Target, a bacterial DUF2267 domain-containing protein: MAMHVAAFEKTIEKSNAWIRELMQDLEWNDPQRAYRALRVVLHALRDHLPLGETAQLGAQLPMLLRGLYFEGWRPADRLAKERHEADFLLRVAEYFDNDSELETVGDLSRMVSAVFRILSRHVSRGEIADIVHLLPRELREYWA

Starting nanobody, numbered sequentially along its chain: EVQLVESGGGLVQAGGSLRLSCVASGITLGSKTLAWYRQPPGNERDWVATIYRKLLFYADSVKGRFTVSRDNAKNTLYLQMNSLEPEDTATYYCWDKSNNIWGQGTLVTVSS

Computed backbone of the complex, before any changes:
């Protein structure tokens, strides 16, 4: 008998499905790059959102991605407001760092928007609406 | 000595242009985040523009008018400022995040 925990296998399947979806949306062929993109955008959202909203978003993620989302989180360090689109995008760029394959801010915006659209398809409309209200106004169209 | 030195500031009429330079000495400019900030008289330091690797970011107030760039051969960060307005009057500072150093500032005054 295989000694598998079904919940672990299921969360791997769900997480890989999100990665494939992201790769399709971005037309990327490297799942490790898609994984990093998902990771860094989730971390930027986590670090931007108020504590309650961070927890509420986390509650709607697949179990494995929830663990990833909270990895290395320091809630006390996230007190400054990011007021502009550029602040958020720069943070994502810095988190995505080790590679400069992104050539333009447009490429970065497309990456972030693709992750946001994945979230829109899997997270409840109410939670997405709450998040959108808490982001710089220029980022709201990214979710469409 | 490790330092960043800004230059190119001065007095200019509204609508005019200036090019600021930030030259690093004693170190190589960081390969990641380099930025321009400005401090209007009597106010706090405000972000202006950032170059992160190849990515260029601008404050809304300067988009379309200012261009940040770098020249690695000259170890220099630039800020090209066009269509200057009196509200652009400030001391401009460069910042190298990787090395965590600031320049001394160069004053830009835009007269109406």
């Amino acid at each position: 008998m295989a000694m598998h925990v079904a919940a672990f296998e299921k969360t791997i399947e769900k997480s890989n499905a999100w990665i494939r979806e992201l790769m399709q949306d971005l037309e990327w062929n490297d799942p490790q790059r898609a994984y990093r993109a998902l990771r860094v955008v989730l971390h930027a959202l986590r670090d931007h959102l108020p504590l309650g909203e961070t927890a509420q978003l986390g509650a709607q993620l697949p179990m494995l991605l929830r663990g990833l989302y909270f990895e290395g989180w320091r809630p006390a360090d996230r007190l400054a407001k990011e007021r502009h689109e550029a602040d958020f995008l720069l943070r994502v760029a810095e988190y995505f760092d080790n590679d400069s394959e992104l050539e333009t801010v447009g490429d970065l915006s497309r990456m972030v928007s693709a992750v946001f659209r994945i979230l829109s398809r899997h997270v409840s409309r109410g939670e997405i609406a709450d998040i959108v209200h808490l982001l710089p106004r220029e980022l709201r169209e990214y979710w469409a | 000595e490790v330092q960043l030195v800004e230059s190119g500031g001065g007095l200019v009429q509204a609508g005019g242009s200036l090019r600021l330079s930030c030259v690093a000495s004693g170190i190589t400019l960081g390969s990641k985040t380099l930025a321009w900030y400005r401090q209007p008289p009597g106010n706090e330091r405000d972000w202006v523009a950032t170059i992160y690797r190849k990515l260029l970011f601008y404050a809304d107030s300067v988009k379309g008018r200012f261009t940040v760039s770098r020249d690695n051969a000259k170890n220099t960060l630039y800020l090209q400022m066009n269509s200057l307005e009196p509200e652009d009057t400030a001391t401009y500072y460069c910042w190298d995040k990787s090395n965590n150093i600031w320049g001394q500032g160069t004053l830009v005054t835009v007269s109406s």

The site on the target combined a hydrophobic helical surface (Ala86, Leu89, Leu90, Ala93, Val105, Leu108) with acidic Glu94 and a loop running from Asp97 to Thr104. The nanobody met it mainly through CDR2, with help from CDR1, CDR3 and the framework. All structures and outcomes here were computed, and none was tested in the laboratory. Each mutant was compared with the reference, the best design up to that point.

The first mutant combined Y52F, L56P and F57W in CDR2. Tyr52 had packed on target Leu90, Ala93 and Glu94 and hydrogen-bonded to Asp97, Leu56 had grazed Val105, and Phe57 had covered Ala86, Leu89, Leu90, Val105 and Leu108. It ranked worse. Phe52 lost the hydrogen bond, Pro56 stayed marginal and Trp57 added Ala93. Either the missing hydroxyl or the bulkier ring could have been responsible.

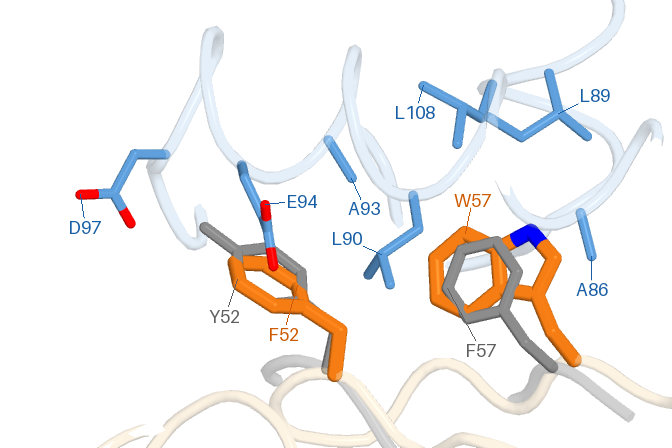
F57W and Y52F near target Leu90, Ala93 and Asp97, with old side chains gray, new ones orange and target residues blue. Throughout, dashed lines are the polar contacts of just the one model drawn; the text goes by what most predictions agree on, which may be fewer bonds.

R53K, L55M and F57I altered Arg53's salt bridge to target Asp97, Leu55's packing on Thr104 and Val105, and Phe57's hydrophobic footprint. The result ranked far worse, with no reliable placement on the target. Isoleucine may have covered too little of the helical surface, though no change was isolated.

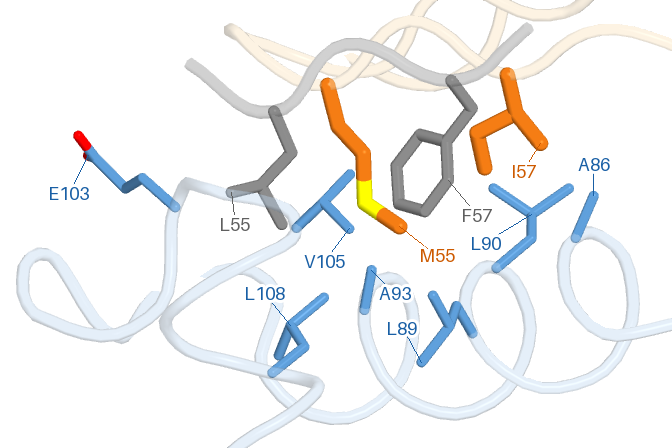
L55M and F57I near target Leu89, Leu90, Val105 and Leu108.

Next came Y52L, L55Y and Y58F. Tyr52 had spanned target Leu90 to Asp97, Leu55 had rested on Thr104 and Val105, and Tyr58 had only brushed Ala86. This mutant ranked worse. Leu52 kept just Ala93 and Glu94, while Tyr55 spread to Ala93, Leu108 and the loop, hydrogen-bonding to the Leu102 backbone. Binder Phe57 lost Leu108, so the tyrosine may have gained at its neighbor's expense.

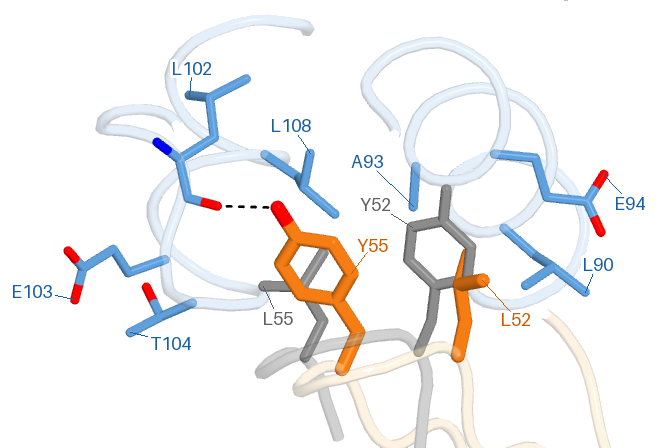
L55Y and Y52L near target Ala93, Glu94, Leu102 and Leu108.

T33D and F57Y replaced CDR1's hydrogen-bond partner for target Glu94 and the ring lying on Leu89 and Leu90. The pair ranked far worse and left the binding mode uncertain. Aspartate could repel Glu94, and a hydroxyl could be costly to bury among leucines.

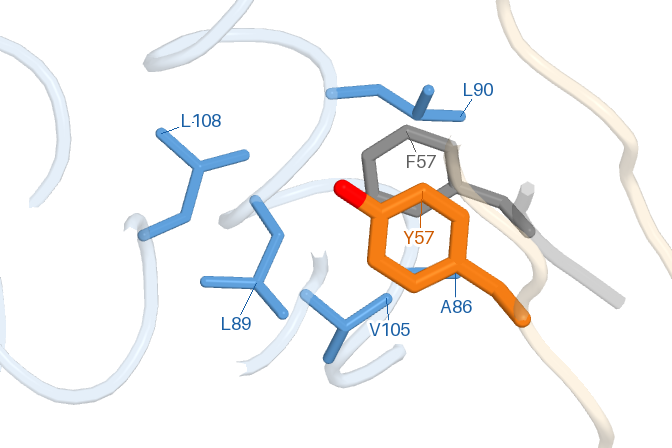
F57Y near target Ala86, Leu89, Leu90 and Leu108.

K54R, L55A and F57D changed a lysine that skimmed target Glu103 and the two hydrophobic residues touching Val105. They ranked far worse, and no convincing complex emerged. Shortening one side chain and charging the other probably removed the greasy center of the interface.

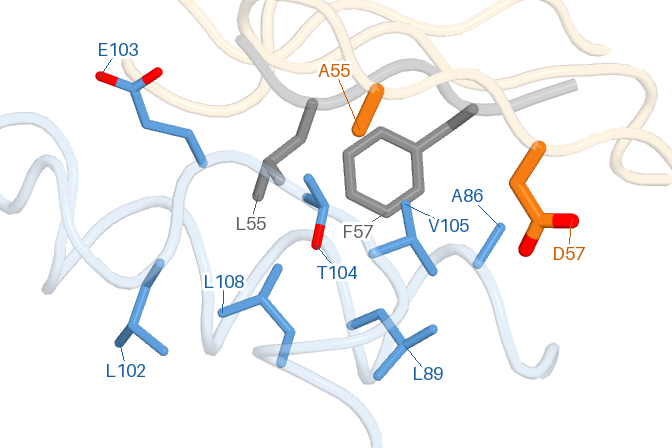
F57D and L55A near target Leu89, Thr104, Val105 and Leu108.

R53Y with F57I exchanged the arginine paired with target Asp97 and the phenylalanine on the helices. Again the ranking was far worse and the placement unreliable. Both Ile57 mutants had now behaved this way, although both also lacked Arg53.

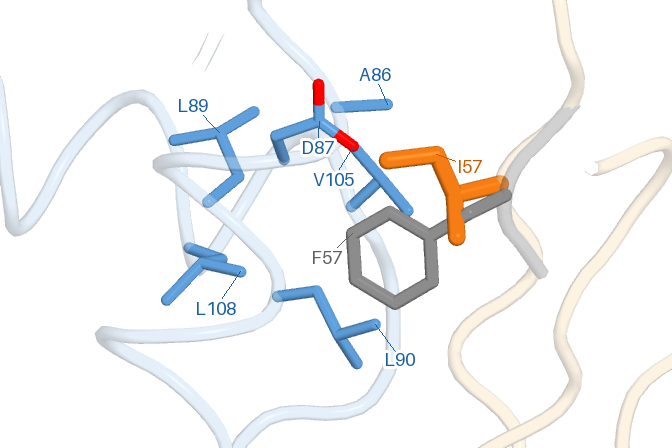
F57I, overlaid on the earlier design's pose, near target Ala86, Leu89 and Leu90.

Y52F and L56P were then tried as a pair, altering the tyrosine bonded to target Asp97 and the leucine at the edge of Val105. This mutant ranked better and became the reference. Phe52 packed on Ala93, Glu94 and Asp97, giving up Leu90, and binder Lys54 now lay against Glu103. Proline still made little contact but might have steadied CDR2, and the credit could not be divided. The first mutant differed only by F57W, which identified tryptophan as its liability.

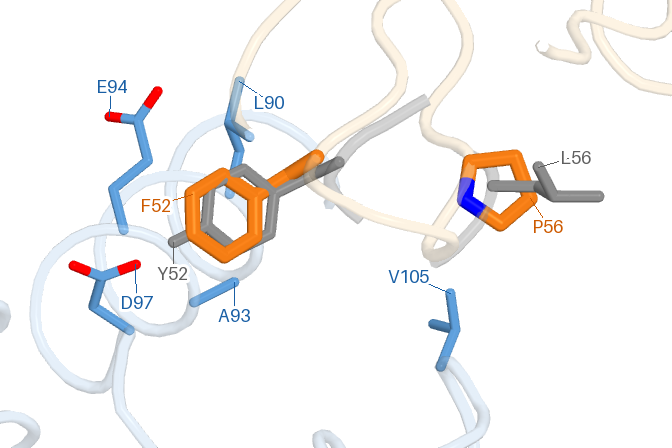
Y52F and L56P near target Ala93, Glu94, Asp97 and Val105.

R53N and F57W were added to this reference, where Arg53 held both the side chain and backbone of target Asp97, and Phe57 covered Ala86, Leu89, Leu90 and Leu108. The mutant ranked far worse, without a dependable pose. Given its earlier cost, tryptophan was the likelier cause.

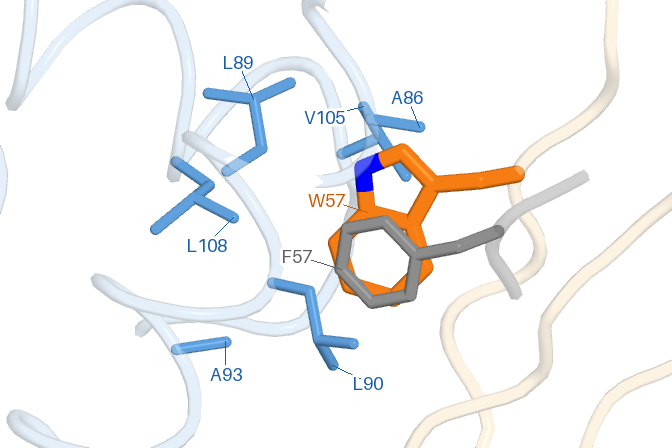
F57W near target Leu89, Leu90, Ala93 and Leu108.

Another mutant joined T33A to R53N and F57W, so Thr33's hydrogen bond to target Glu94 was altered along with the Asp97 and helix contacts. It too ranked far worse. The nanobody shifted, with Ala33 on Leu90 and Asn53 bonded to Asp97. Trp57 bonded to the Ala86 backbone but missed Leu108, and binder Thr50 left Leu90. The larger ring may have been unable to sit as phenylalanine had.

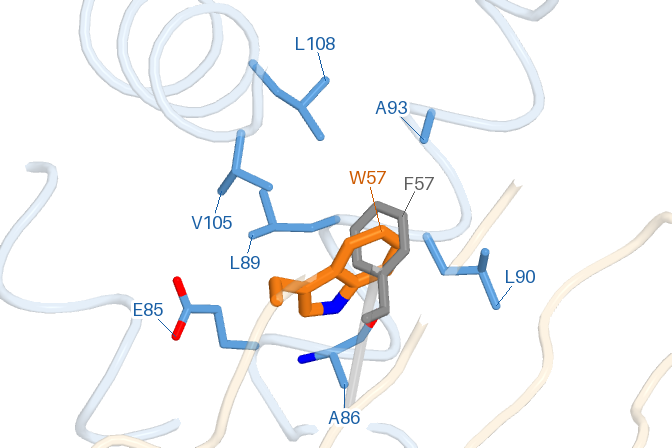
F57W near target Ala86, Leu89, Leu90 and Leu108.

K32R, T33A and N99D left CDR2 alone. Lys32 had formed a salt bridge with target Asp97, Thr33 had bonded to Glu94, and CDR3's Asn99 had no lasting contact. The combination ranked far worse. Arg32 and Asp99 found no stable partner, Ala33 made only glancing contact, and binder Phe52 and Lys54 came off Asp97 and Glu103. Losing CDR1's polar links plausibly loosened CDR2 as well.

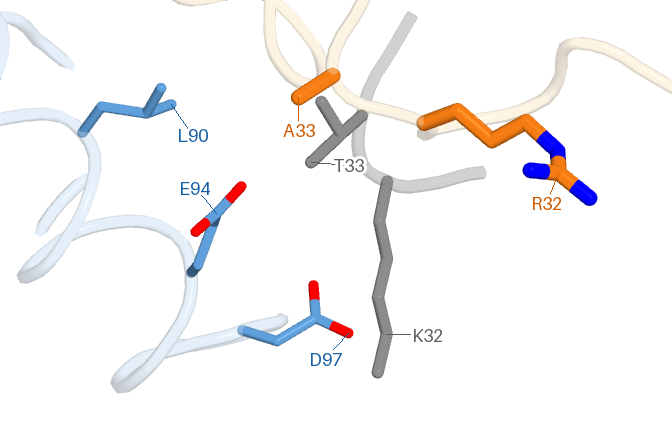
T33A and K32R near target Leu90, Glu94 and Asp97.

G30K, S31G and R53N changed two CDR1 residues with no persistent contact and the arginine gripping target Asp97. This set ranked better and was carried forward as the reference. Asn53 hydrogen-bonded to Asp97's side chain and backbone and packed on Ser100. Binder Thr33 gained Leu90 and Leu55 gained Leu102, although Lys32 lost its salt bridge. A short amide may have let the loops sit closer. Lys30 and Gly31 stayed clear of the target, but could have contributed through charge or loop shape.

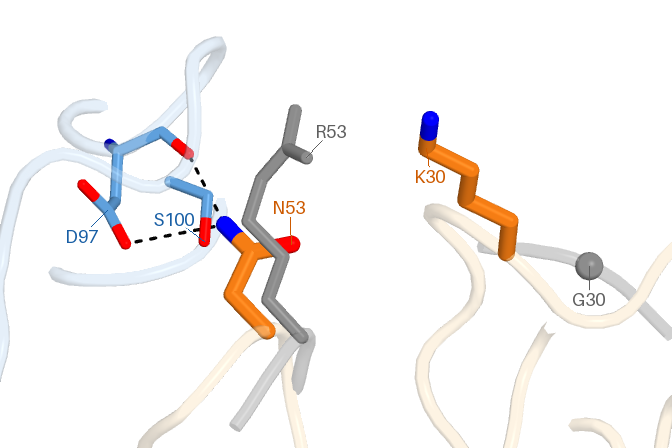
R53N and G30K, with target Asp97 and Ser100.

K30E, F52Y and N53Q followed. Lys30 had been free of the target, Phe52 had packed on Ala93, Glu94 and Asp97, and Asn53 had engaged Asp97 and Ser100. The mutant ranked far worse. Tyr52 regained Leu90 and its hydrogen bond, but Gln53 merely brushed target Asn98. Binder Lys54 lost a salt bridge to Glu103, and Leu55 lost Leu102. Glutamine probably had the wrong geometry for Asp97, and Glu30 added negative charge to a binder facing an acidic site.

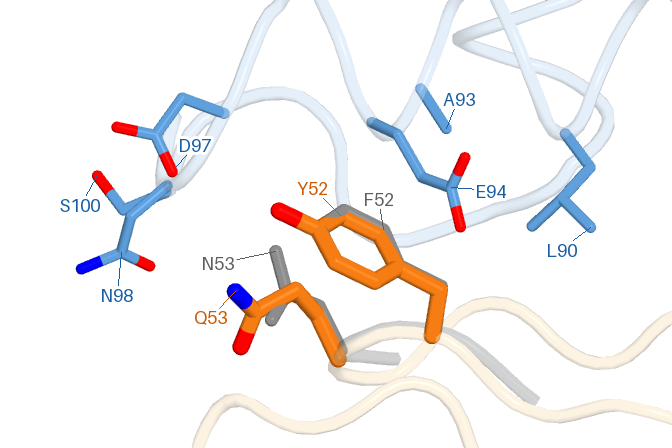
F52Y and N53Q near target Glu94, Asp97, Asn98 and Ser100.

F52Y and L55E altered the ring against target Ala93 and Asp97 and the leucine against Leu102, Thr104 and Val105. Together they ranked far worse, yielding no trustworthy pose. Tyr52 had allowed a defined interface before, so suspicion fell on placing a carboxylate among hydrophobic residues and near Glu103.

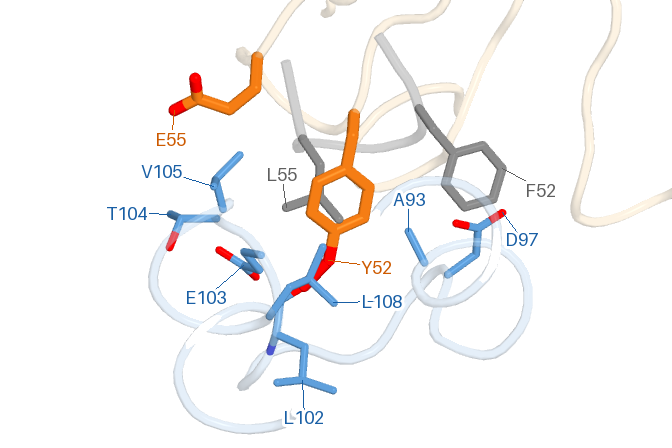
F52Y and L55E near target Asp97, Leu102, Glu103 and Val105.

T33V, L55I and F57L replaced the threonine touching target Leu90 and Glu94, the leucine on the loop and the phenylalanine on the helices. The mutant ranked far worse and could not be placed with confidence. Valine cannot make threonine's hydrogen bond, and the other changes preserved hydrophobicity but not shape.

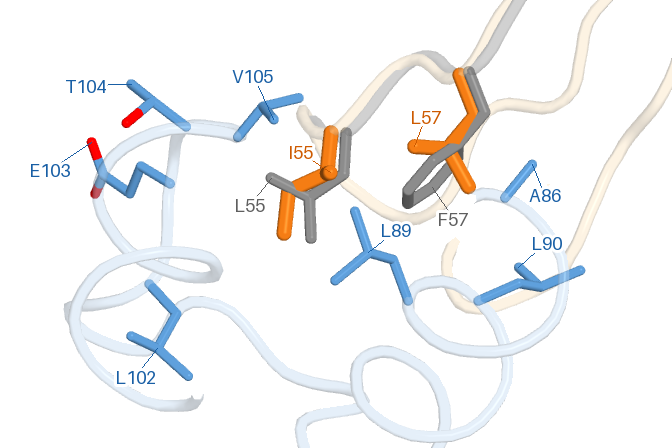
L55I and F57L near target Leu89, Leu90, Leu102 and Val105.

T33V and L55I were also combined with F57M, affecting the same contacts with target Glu94, the loop and the helices. This likewise ranked far worse, with an unresolved pose. Flexible methionine offered no rescue, but the shared changes could have accounted for both results.

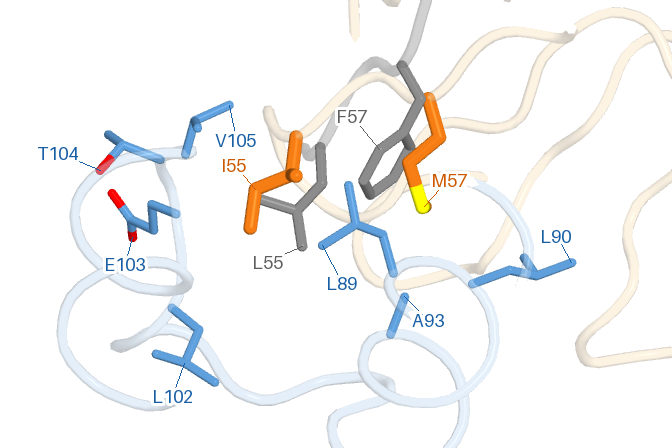
L55I and F57M near target Leu89, Leu90, Thr104 and Val105.

L55Y and P56E replaced the leucine on target Leu102, Thr104 and Val105 and the proline just reaching Val105. The pair ranked far worse. Tyr55 again reached Ala93, Leu108 and the Leu102 backbone, while Glu56 stayed peripheral. Binder Phe52 gained Leu90, but Asn53 lost Ser100 and the Asp97 backbone, and Lys54 lost its salt bridge. A bulky ring or the loss of proline may have moved CDR2 off these partners.

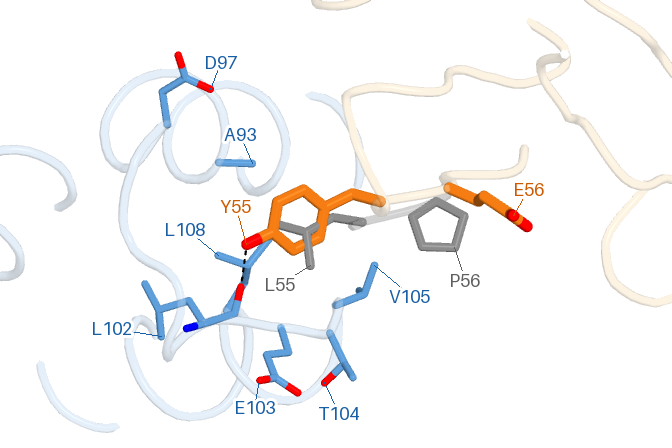
L55Y and P56E near target Ala93, Leu102, Val105 and Leu108.

The best design carried G30K, S31G, Y52F, R53N and L56P, and ranked far better than the start, with a confidently predicted interface: EVQLVESGGGLVQAGGSLRLSCVASGITLKGKTLAWYRQPPGNERDWVATIFNKLPFYADSVKGRFTVSRDNAKNTLYLQMNSLEPEDTATYYCWDKSNNIWGQGTLVTVSS

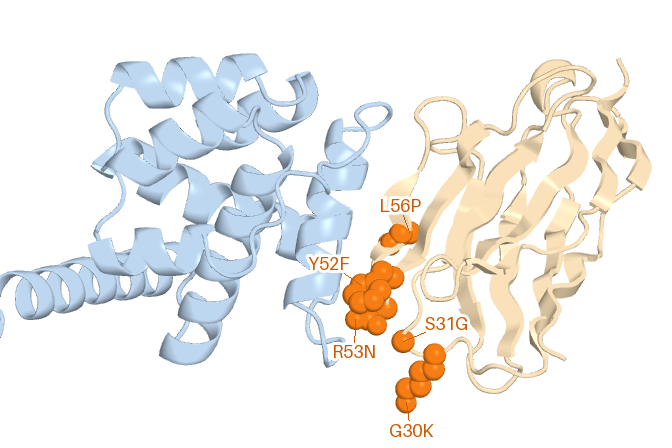
The final complex, with the target pale blue, the binder pale orange and side chains that differ from the start as orange spheres.

The predictions favored a hydrophobic CDR2 center with polar partners around it. Phe57 covered target Ala86, Leu89, Leu90 and Leu108, supported by binder Trp47 and Thr50, while Leu55 fitted Leu102, Thr104 and Val105. Every mutant that replaced Phe57 or Leu55 ranked worse, though only tryptophan at 57 was isolated. Phenylalanine at 52, introduced with proline at 56, suited target Ala93, Glu94 and Asp97.

At the rim, the favored design used a short amide at 53 for target Asp97, Lys54 for Glu103, and the Thr33 hydroxyl and CDR3's Lys97 for Glu94. Binder Asp60 remained near the like charge of target Glu138, an untested feature. The predictions argued against larger rings at 55 or 57, removing the hydroxyl at 33, and adding acidic residues near this already acidic site.